# A nanobody against a bacterial DUF503 protein

The target is a bacterial DUF503 domain-containing protein, or possibly one domain of it: MKLGTLRIVLQIPQSRSLKTKRQVVKSLKDKLKNRFNISVAEVDDNDLWQRATLGVAIVANEQVFIDQVLESVENYIASNPEVIIVDCEKAFY

The starting binder is a 114-residue nanobody: QVQLVESGGGLVQVGGSLRLSCVVSGSVSNIESMGWYRQAPGKRREMVADIFSEDDAIYAGSVKGRFTISRDNAKKTSYLQMNNVKPEDTGVYYCRLLSRRAYWGQGTQVTVSS

Predicted structure:
Amino acid sequence: MKLGTLRIVLQIPQSRSLKTKRQVVKSLKDKLKNRFNISVAEVDDNDLWQRATLGVAIVANEQVFIDQVLESVENYIASNPEVIIVDCEKAFY
Amino acid sequence: QVQLVESGGGLVQVGGSLRLSCVVSGSVSNIESMGWYRQAPGKRREMVADIFSEDDAIYAGSVKGRFTISRDNAKKTSYLQMNNVKPEDTGVYYCRLLSRRAYWGQGTQVTVSS
């Protein structure tokens, strides 16, 4: 059993309120959960209007598969025009 | 056992078009995505396009508007339509399937000549 995590810090430059930020983040989380078999949550910067930190976790039998899923998650987030990835940290356990 | 077979690679002139195909054989339980990656000599493999459903695909910025990924679930096939190709599109193109495991094809060479 292997565990992988991805910590992603996002800038949301068009957001002008916590409400707008939360709508963007919720939409992104819902899309990720629909496309990938992962756990995702906002884990830091909850009160910031233009910044969000997402945590992603996945459990599988092989680290190579986990790595490929997390790469795809990062690519999916990077393709979203409403966010900019400013930091990304991957870990395996 | 699952195998991915790419076809359609070859030589193409700058500004031309090429269509790659990837056929999946074997039993696959739950497809998360099918994708195309490429690797030029001396460079890292990079995502070109990835498709999650007929209406949900993403593209690398360098190919957006020129390349189109599609899939035919009945034929278990992914397609990459490459239009208006540029010299920087030269490389080995790999099909990838994400299911419960990551599966890769052996790759097909695309060479863009002027």
């Amino acid at each position: 059993m292997k565990l992988g995590t991805l910590r992603i810090v996002l800038q949301i430059p068009q957001s002008r309120s916590l409400k707008t930020k939360r709508q963007v983040v919720k939409s992104l989380k819902d899309k990720l959960k629909n496309r990938f078999n992962i756990s995702v949550a906002e884990v830091d910067d909850n009160d910031l209007w233009q910044r969000a930190t997402l945590g992603v976790a996945i459990v599988a039998n092989e680290q190579v598969f986990i790595d490929q899923v997390l790469e795809s998650v990062e690519n999916y987030i990077a393709s979203n025009p409403e966010v900019i990835i400013v930091d990304c940290e991957k870990a395996f356990y | 056992q699952v195998q991915l077979v790419e076809s359609g690679g070859g030589l193409v002139q700058v500004g031309g078009s090429l269509r790659l195909s990837c056929v999946v054989s074997g039993s696959v339980s739950n497809i998360e995505s099918m994708g195309w990656y490429r690797q030029a000599p001396g460079k890292r493999r990079e995502m070109v396009a990835d498709i999650f459903s007929e209406d949900d695909a993403i593209y690398a910025g360098s190919v957006k508007g020129r390349f189109t990924i599609s899939r035919d679930n009945a034929k278990k096939t992914s397609y990459l339509q490459m239009n208006n190709v540029k010299p920087e599109d030269t490389g080995v193109y790999y099909c990838r399937l994400l299911s419960r495991r990551a599966y890769w094809g052996q790759g097909t060479q695309v060479t863009v000549s002027s």

The site is mostly helical. It comprises target Asn34 and Arg35, the adjoining loop residue Phe36, and helical positions from Phe65 to Ser79. Numbering runs sequentially along each chain, without an antibody scheme. All structures and binding outcomes here come from computation, not experiment. Each variant is made from, and compared with, the best design so far.

## 1. Asp56 to Leu

Binder Asp56, in CDR2, has no assignable contacts because the starting design cannot be placed reliably on the target. Leucine is predicted to weaken binding. The placement stays uncertain, so no contact explains the loss.

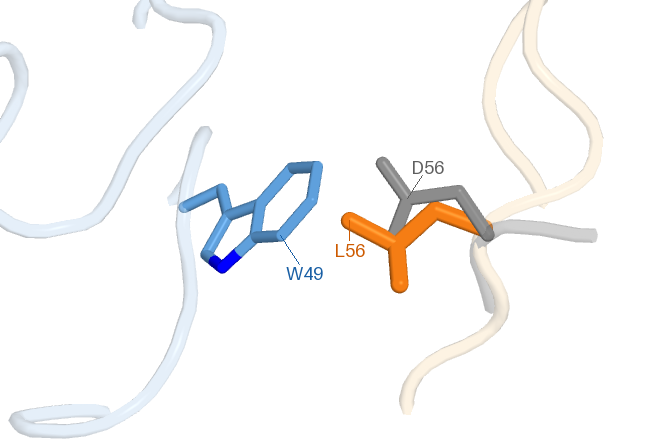
Asp56 to Leu near target Trp49, with the old binder laid onto the new pose, the old side chain gray, the new one orange and the target residue blue. The close-ups each come from a single predicted structure, whose polar contacts are dashed; the text goes by what most predictions agree on, which may be fewer bonds.

## 2. Asp56 to Met

The same aspartate, its partners still unknown, becomes a flexible, nonpolar methionine. Predicted binding is reduced, again without a dependable pose. Both substitutions remove a negative charge, which may be the shared cause, and the starting design stays.

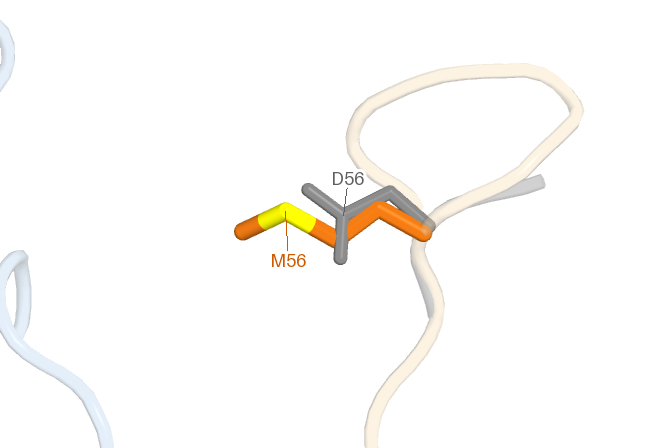
Asp56 to Met, with the old binder laid onto the new pose and no target residue close enough to draw.

## 3. Glu32 to Ile

Binder Glu32, in CDR1, likewise has no defined partner. With isoleucine, the nanobody is expected to be a much stronger binder. The model now settles on a pose in which Ile32 lies against target Phe36. A branched hydrocarbon probably suits this aromatic ring better than a carboxylate, which is costly to withdraw from water. Ile32 is carried forward.

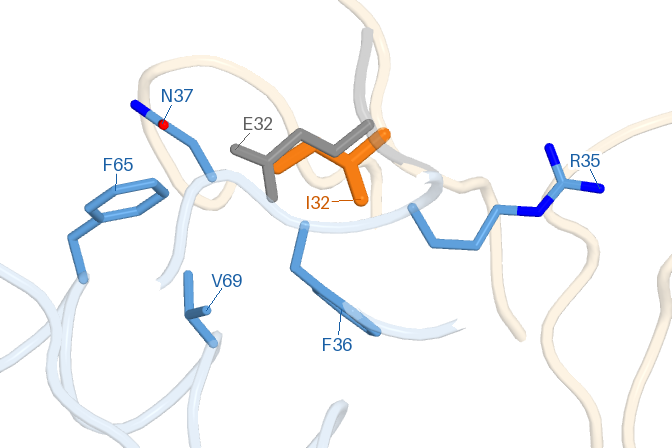
Glu32 to Ile, with target Arg35, Phe36, Asn37, Phe65 and Val69.

## 4. Arg100 to Glu

In CDR3, binder Arg100 only grazes target Phe65. Reversing its charge is predicted to strengthen binding, and Glu100 is kept. The glutamate makes the same marginal contact, so direct interactions do not explain the gain. Either the arginine is a liability or the new charge helps from a distance.

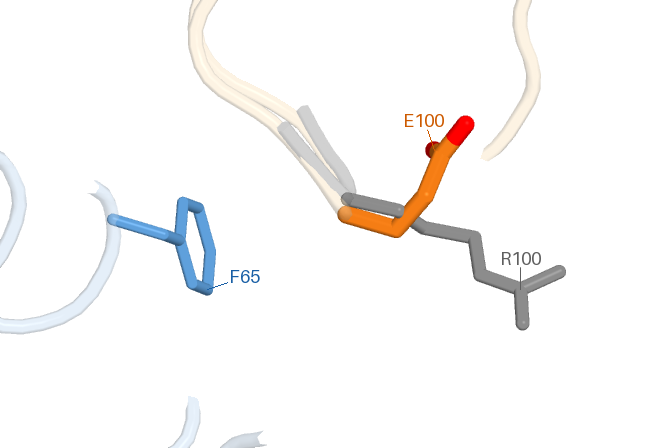
Arg100 to Glu, with target Phe65.

## 5. Asp50 to Leu

Binder Asp50, in CDR2, sits just within reach of target Ser72. The leucine variant is expected to be a weaker binder and is set aside.

Leu50 rests against Ser72, while binder Tyr37 and Arg96 gain a hydrogen bond and a salt bridge, respectively, to target Glu71. However, binder Ser53 loses its hydrogen bond to target Arg35, and binder Asp56 no longer packs against target Tyr76. The gains apparently fail to offset the disturbance to CDR2.

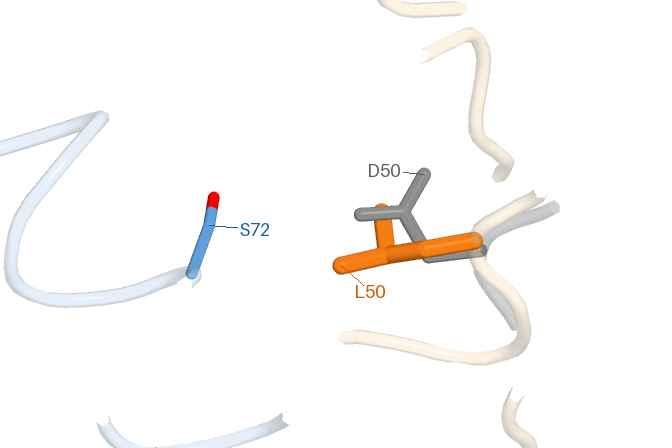
Asp50 to Leu, with target Ser72.

## 6. Asp56 to Glu

In the best design so far, binder Asp56 forms a salt bridge with target Arg35 and a hydrogen bond with target Tyr76, packing against both. Lengthening it to glutamate leaves predicted binding essentially unchanged. Glu56 preserves both polar interactions and the packing against Tyr76, suggesting that the carboxylate matters more than its exact reach. Aspartate stays.

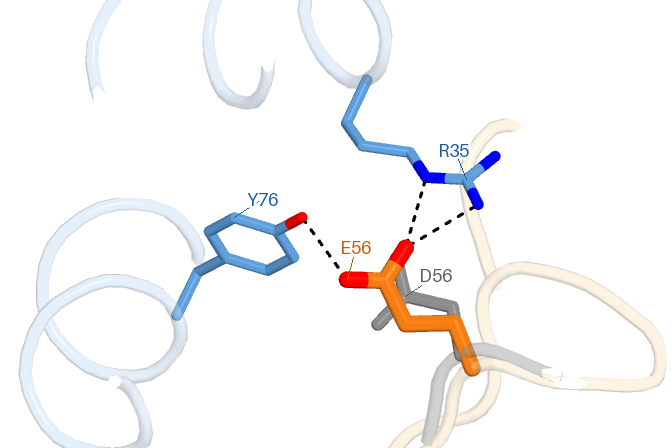
Asp56 to Glu, with target Arg35 and Tyr76.

## 7. Asp56 to Gln

Glutamine puts a neutral amide in place of the binder carboxylate that engages target Arg35 and Tyr76. Predicted binding falls sharply.

Gln56 still touches Tyr76, but it hydrogen-bonds to target Ser79 and makes no salt bridge. The interface shifts: binder Ile32 and Phe52 gain backbone hydrogen bonds to Arg35, while Phe52 leaves target Phe36 and binder Met47 leaves target Asn75. Since the similarly sized glutamate is tolerated, the missing charge is the likely cause.

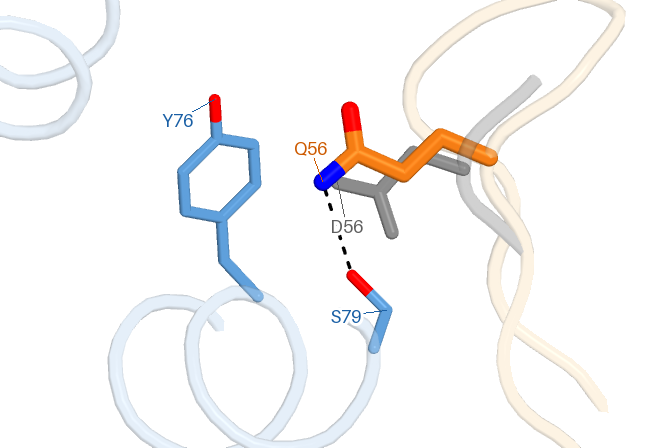
Asp56 to Gln, with target Tyr76 and Ser79 and the old binder laid onto the new pose.

## 8. Asp56 to Gly

Glycine removes the side chain that links binder position 56 to target Arg35 and Tyr76. This is predicted to weaken binding, so Asp56 is retained. Gly56 makes no consistent contact, and the bond from binder Ser53 to Arg35 disappears. Neighboring binder Asp55 takes over the salt bridge, which may explain why the loss is smaller than with glutamine.

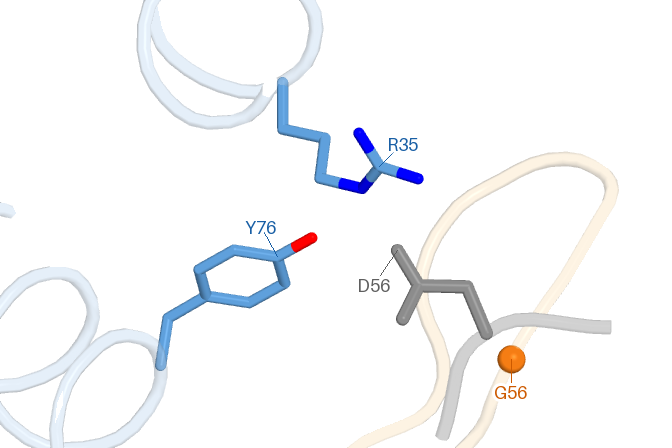
Asp56 to Gly, with target Arg35 and Tyr76.

## 9. Asp55 to Gly

Binder Asp55, also in CDR2, has no persistent target contact in the best design so far. With glycine here, predicted binding is improved, and the substitution is carried forward.

Gly55 has no steady partner either. Binder Glu54 now leans on target Arg35, Ser53 loses its hydrogen bond, and Asp56 gives up its packing but keeps its polar interactions. These changes do not clearly explain the gain. Glycine may ease a turn in the loop or relieve repulsion among consecutive acidic residues.

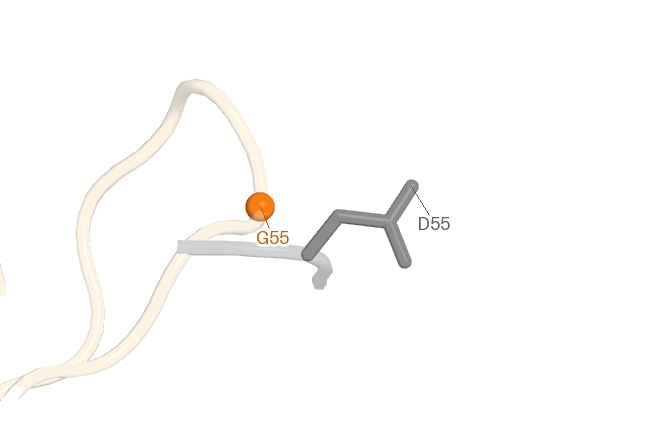
Asp55 to Gly, with no target residue close enough to draw.

## 10. Asp56 to Asn

Asparagine is close in shape to binder Asp56, which still bonds to target Arg35 and Tyr76, but it carries no charge. The variant is expected to be a far weaker binder.

Asn56 turns to target Ser79, and binder Glu54 picks up the salt bridge to Arg35 and the hydrogen bond to Tyr76. As with glutamine, binder Phe52 and Met47 lose their contacts with target Phe36 and Asn75. A carboxylate at 56 thus seems to hold the wider interface in register.

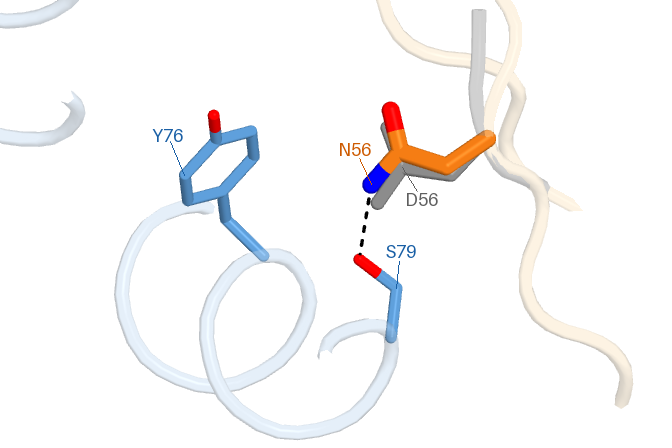
Asp56 to Asn, with target Tyr76 and Ser79 and the old binder laid onto the new pose.

## 11. Arg101 to Asn

Binder Arg101, in CDR3, makes only glancing contact with target Phe65. Asparagine brings no appreciable change in predicted binding and touches the ring just as lightly. This position appears peripheral, and arginine remains.

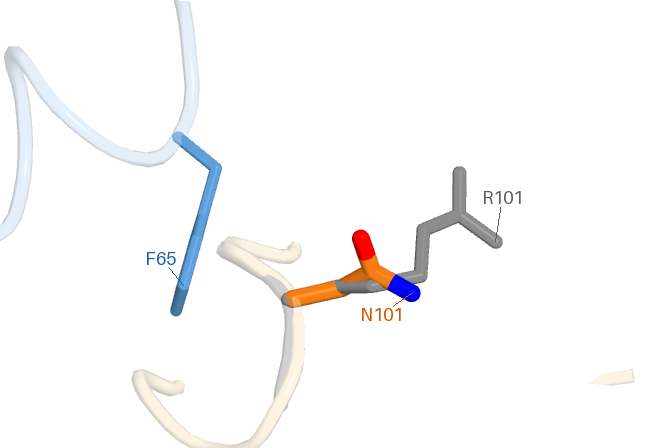
Arg101 to Asn, with target Phe65.

## 12. Ser99 to Ile

Binder Ser99 is another CDR3 residue at the fringe of target Phe65. Isoleucine is predicted to weaken binding greatly and is not kept. Its contact with the ring is still marginal, leaving the loss unexplained at the interface. A bulky, β-branched side chain might distort the loop.

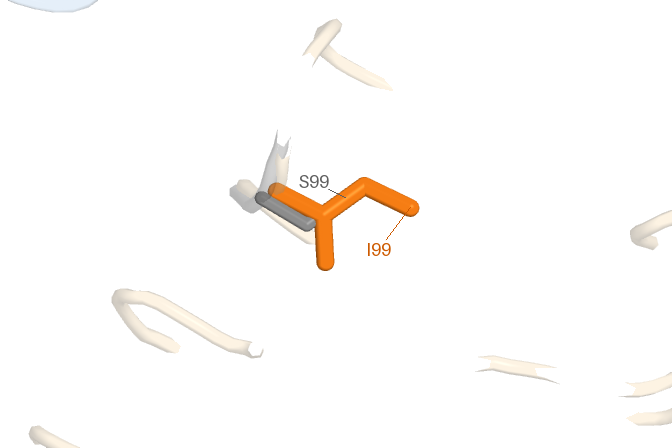
Ser99 to Ile, with no target residue close enough to draw.

## 13. Asp56 to Tyr

An aromatic side chain replaces the binder aspartate that pairs with target Arg35 and hydrogen-bonds to target Tyr76. Predicted binding is greatly reduced. Tyr56 lies against both residues but makes neither polar interaction, and a new salt bridge from binder Glu54 to Arg35 does not rescue the variant. Aromatic packing appears a poor substitute for charge here, so Asp56 stays.

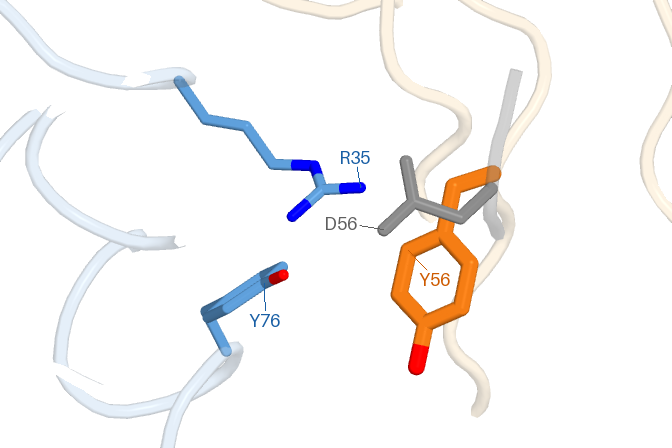
Asp56 to Tyr, with target Arg35 and Tyr76.

## 14. Ile32 to Glu

Binder Ile32, which rests on target Phe36, reverts to its original glutamate. The result is expected to be a weaker binder, and isoleucine is retained. Glu32 still reaches Phe36 and adds a hydrogen bond to the backbone of target Asn37. That bond probably cannot repay the cost of placing a charge beside a nonpolar ring.

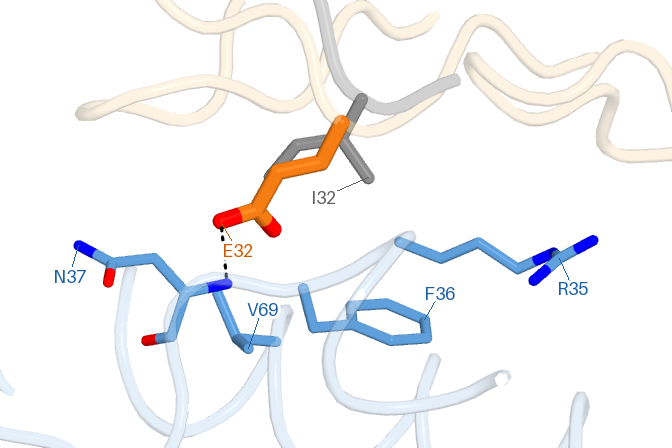
Ile32 to Glu, with target Arg35, Phe36, Asn37 and Val69.

## 15. Phe52 to His

In CDR2, binder Phe52 nestles against target Arg35, Phe36 and Tyr76. Histidine is predicted to weaken binding severely. His52 keeps only the Arg35 contact, probably because its smaller, more polar ring cannot span the target's aromatic side chains. Phenylalanine stays.

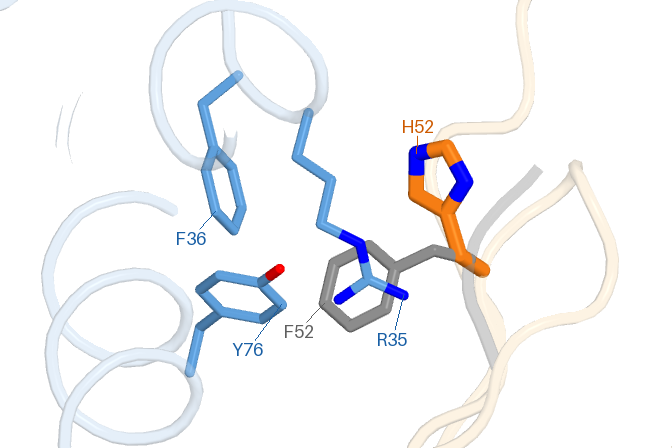
Phe52 to His, with target Arg35, Phe36 and Tyr76.

## 16. Glu100 to Gln

Binder Glu100, which just brushes target Phe65, becomes its neutral amide counterpart. Predicted binding is about the same, and the contact remains faint. Glutamate is kept, although its negative charge appears dispensable.

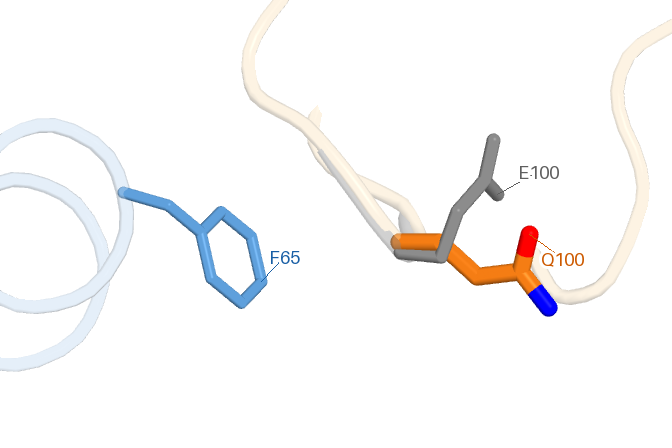
Glu100 to Gln, with target Phe65.

## 17. Glu100 to Ser

Serine shortens and neutralizes the same binder side chain at the edge of target Phe65. Again predicted binding is unchanged, with the same light contact, and Glu100 remains. Because glutamate, glutamine and serine perform alike, the earlier gain here most likely comes from removing arginine.

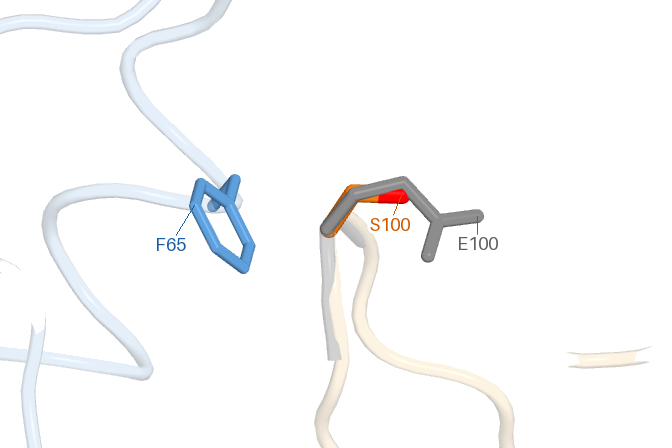
Glu100 to Ser, with target Phe65.

## 18. Leu98 to Lys

Binder Leu98, in CDR3, packs against target Phe65. Lysine causes a large drop in predicted binding and is rejected. The variant can no longer be placed with confidence, so its contacts are unknown. A charged amine probably fits poorly where leucine covers an aromatic surface.

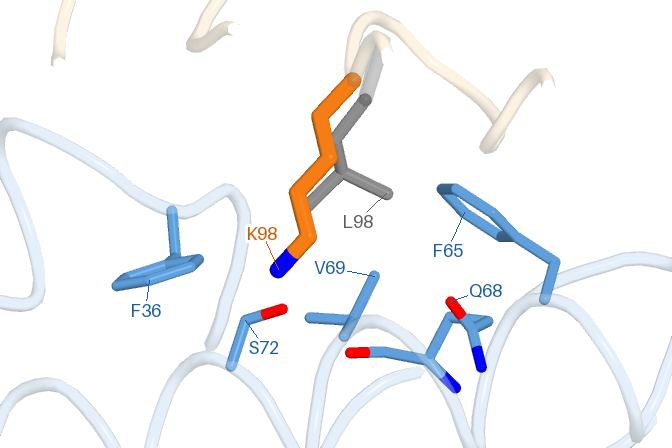
Leu98 to Lys, with the variant laid onto the earlier design's pose and target Phe36, Phe65, Gln68, Val69 and Ser72 drawn.

## The resulting design

The best design overall is variant 9, which combines Glu32 to Ile, Asp55 to Gly and Arg100 to Glu: QVQLVESGGGLVQVGGSLRLSCVVSGSVSNIISMGWYRQAPGKRREMVADIFSEGDAIYAGSVKGRFTISRDNAKKTSYLQMNNVKPEDTGVYYCRLLSERAYWGQGTQVTVSS

It is expected to be a far stronger binder than the starting nanobody, and its interface is modelled with confidence.

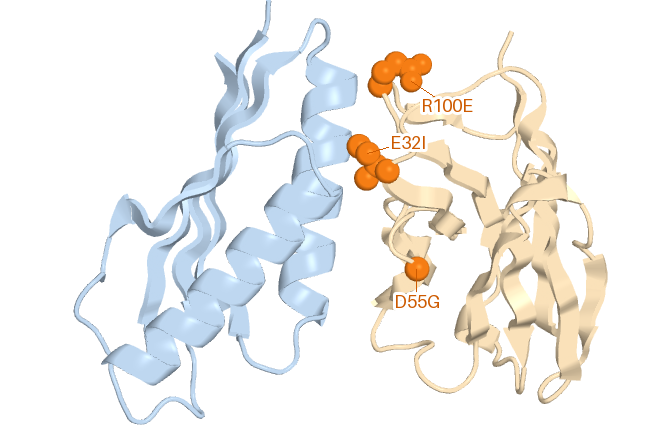
The final complex, with the target pale blue, the binder pale orange and the side chains that differ from the start as orange spheres.

## What the target wants from a binder

The predictions favor nonpolar side chains against the target's aromatic residues: binder Ile32 at Phe36, Phe52 across Arg35, Phe36 and Tyr76, and Leu98 at Phe65. They also favor a carboxylate at binder position 56, aspartate or glutamate, to engage target Arg35 and Tyr76.

Other modelled contacts are untested by substitution. Binder Glu54 meets target Arg35, Met47 meets Asn75, and Ile58 lies along Asn75, Tyr76 and Ser79. Binder Arg96 hydrogen-bonds to target Gln68 and Ser72, while Ala102 and Trp104 pack against Gln68.

At the binder's margins, the predictions prefer glycine to aspartate at 55, and accept glutamate, glutamine or serine at 100 and arginine or asparagine at 101. They argue against a neutral residue at 56, polar or charged replacements at 32, 52 and 98, leucine at 50, isoleucine at 99 and arginine at 100.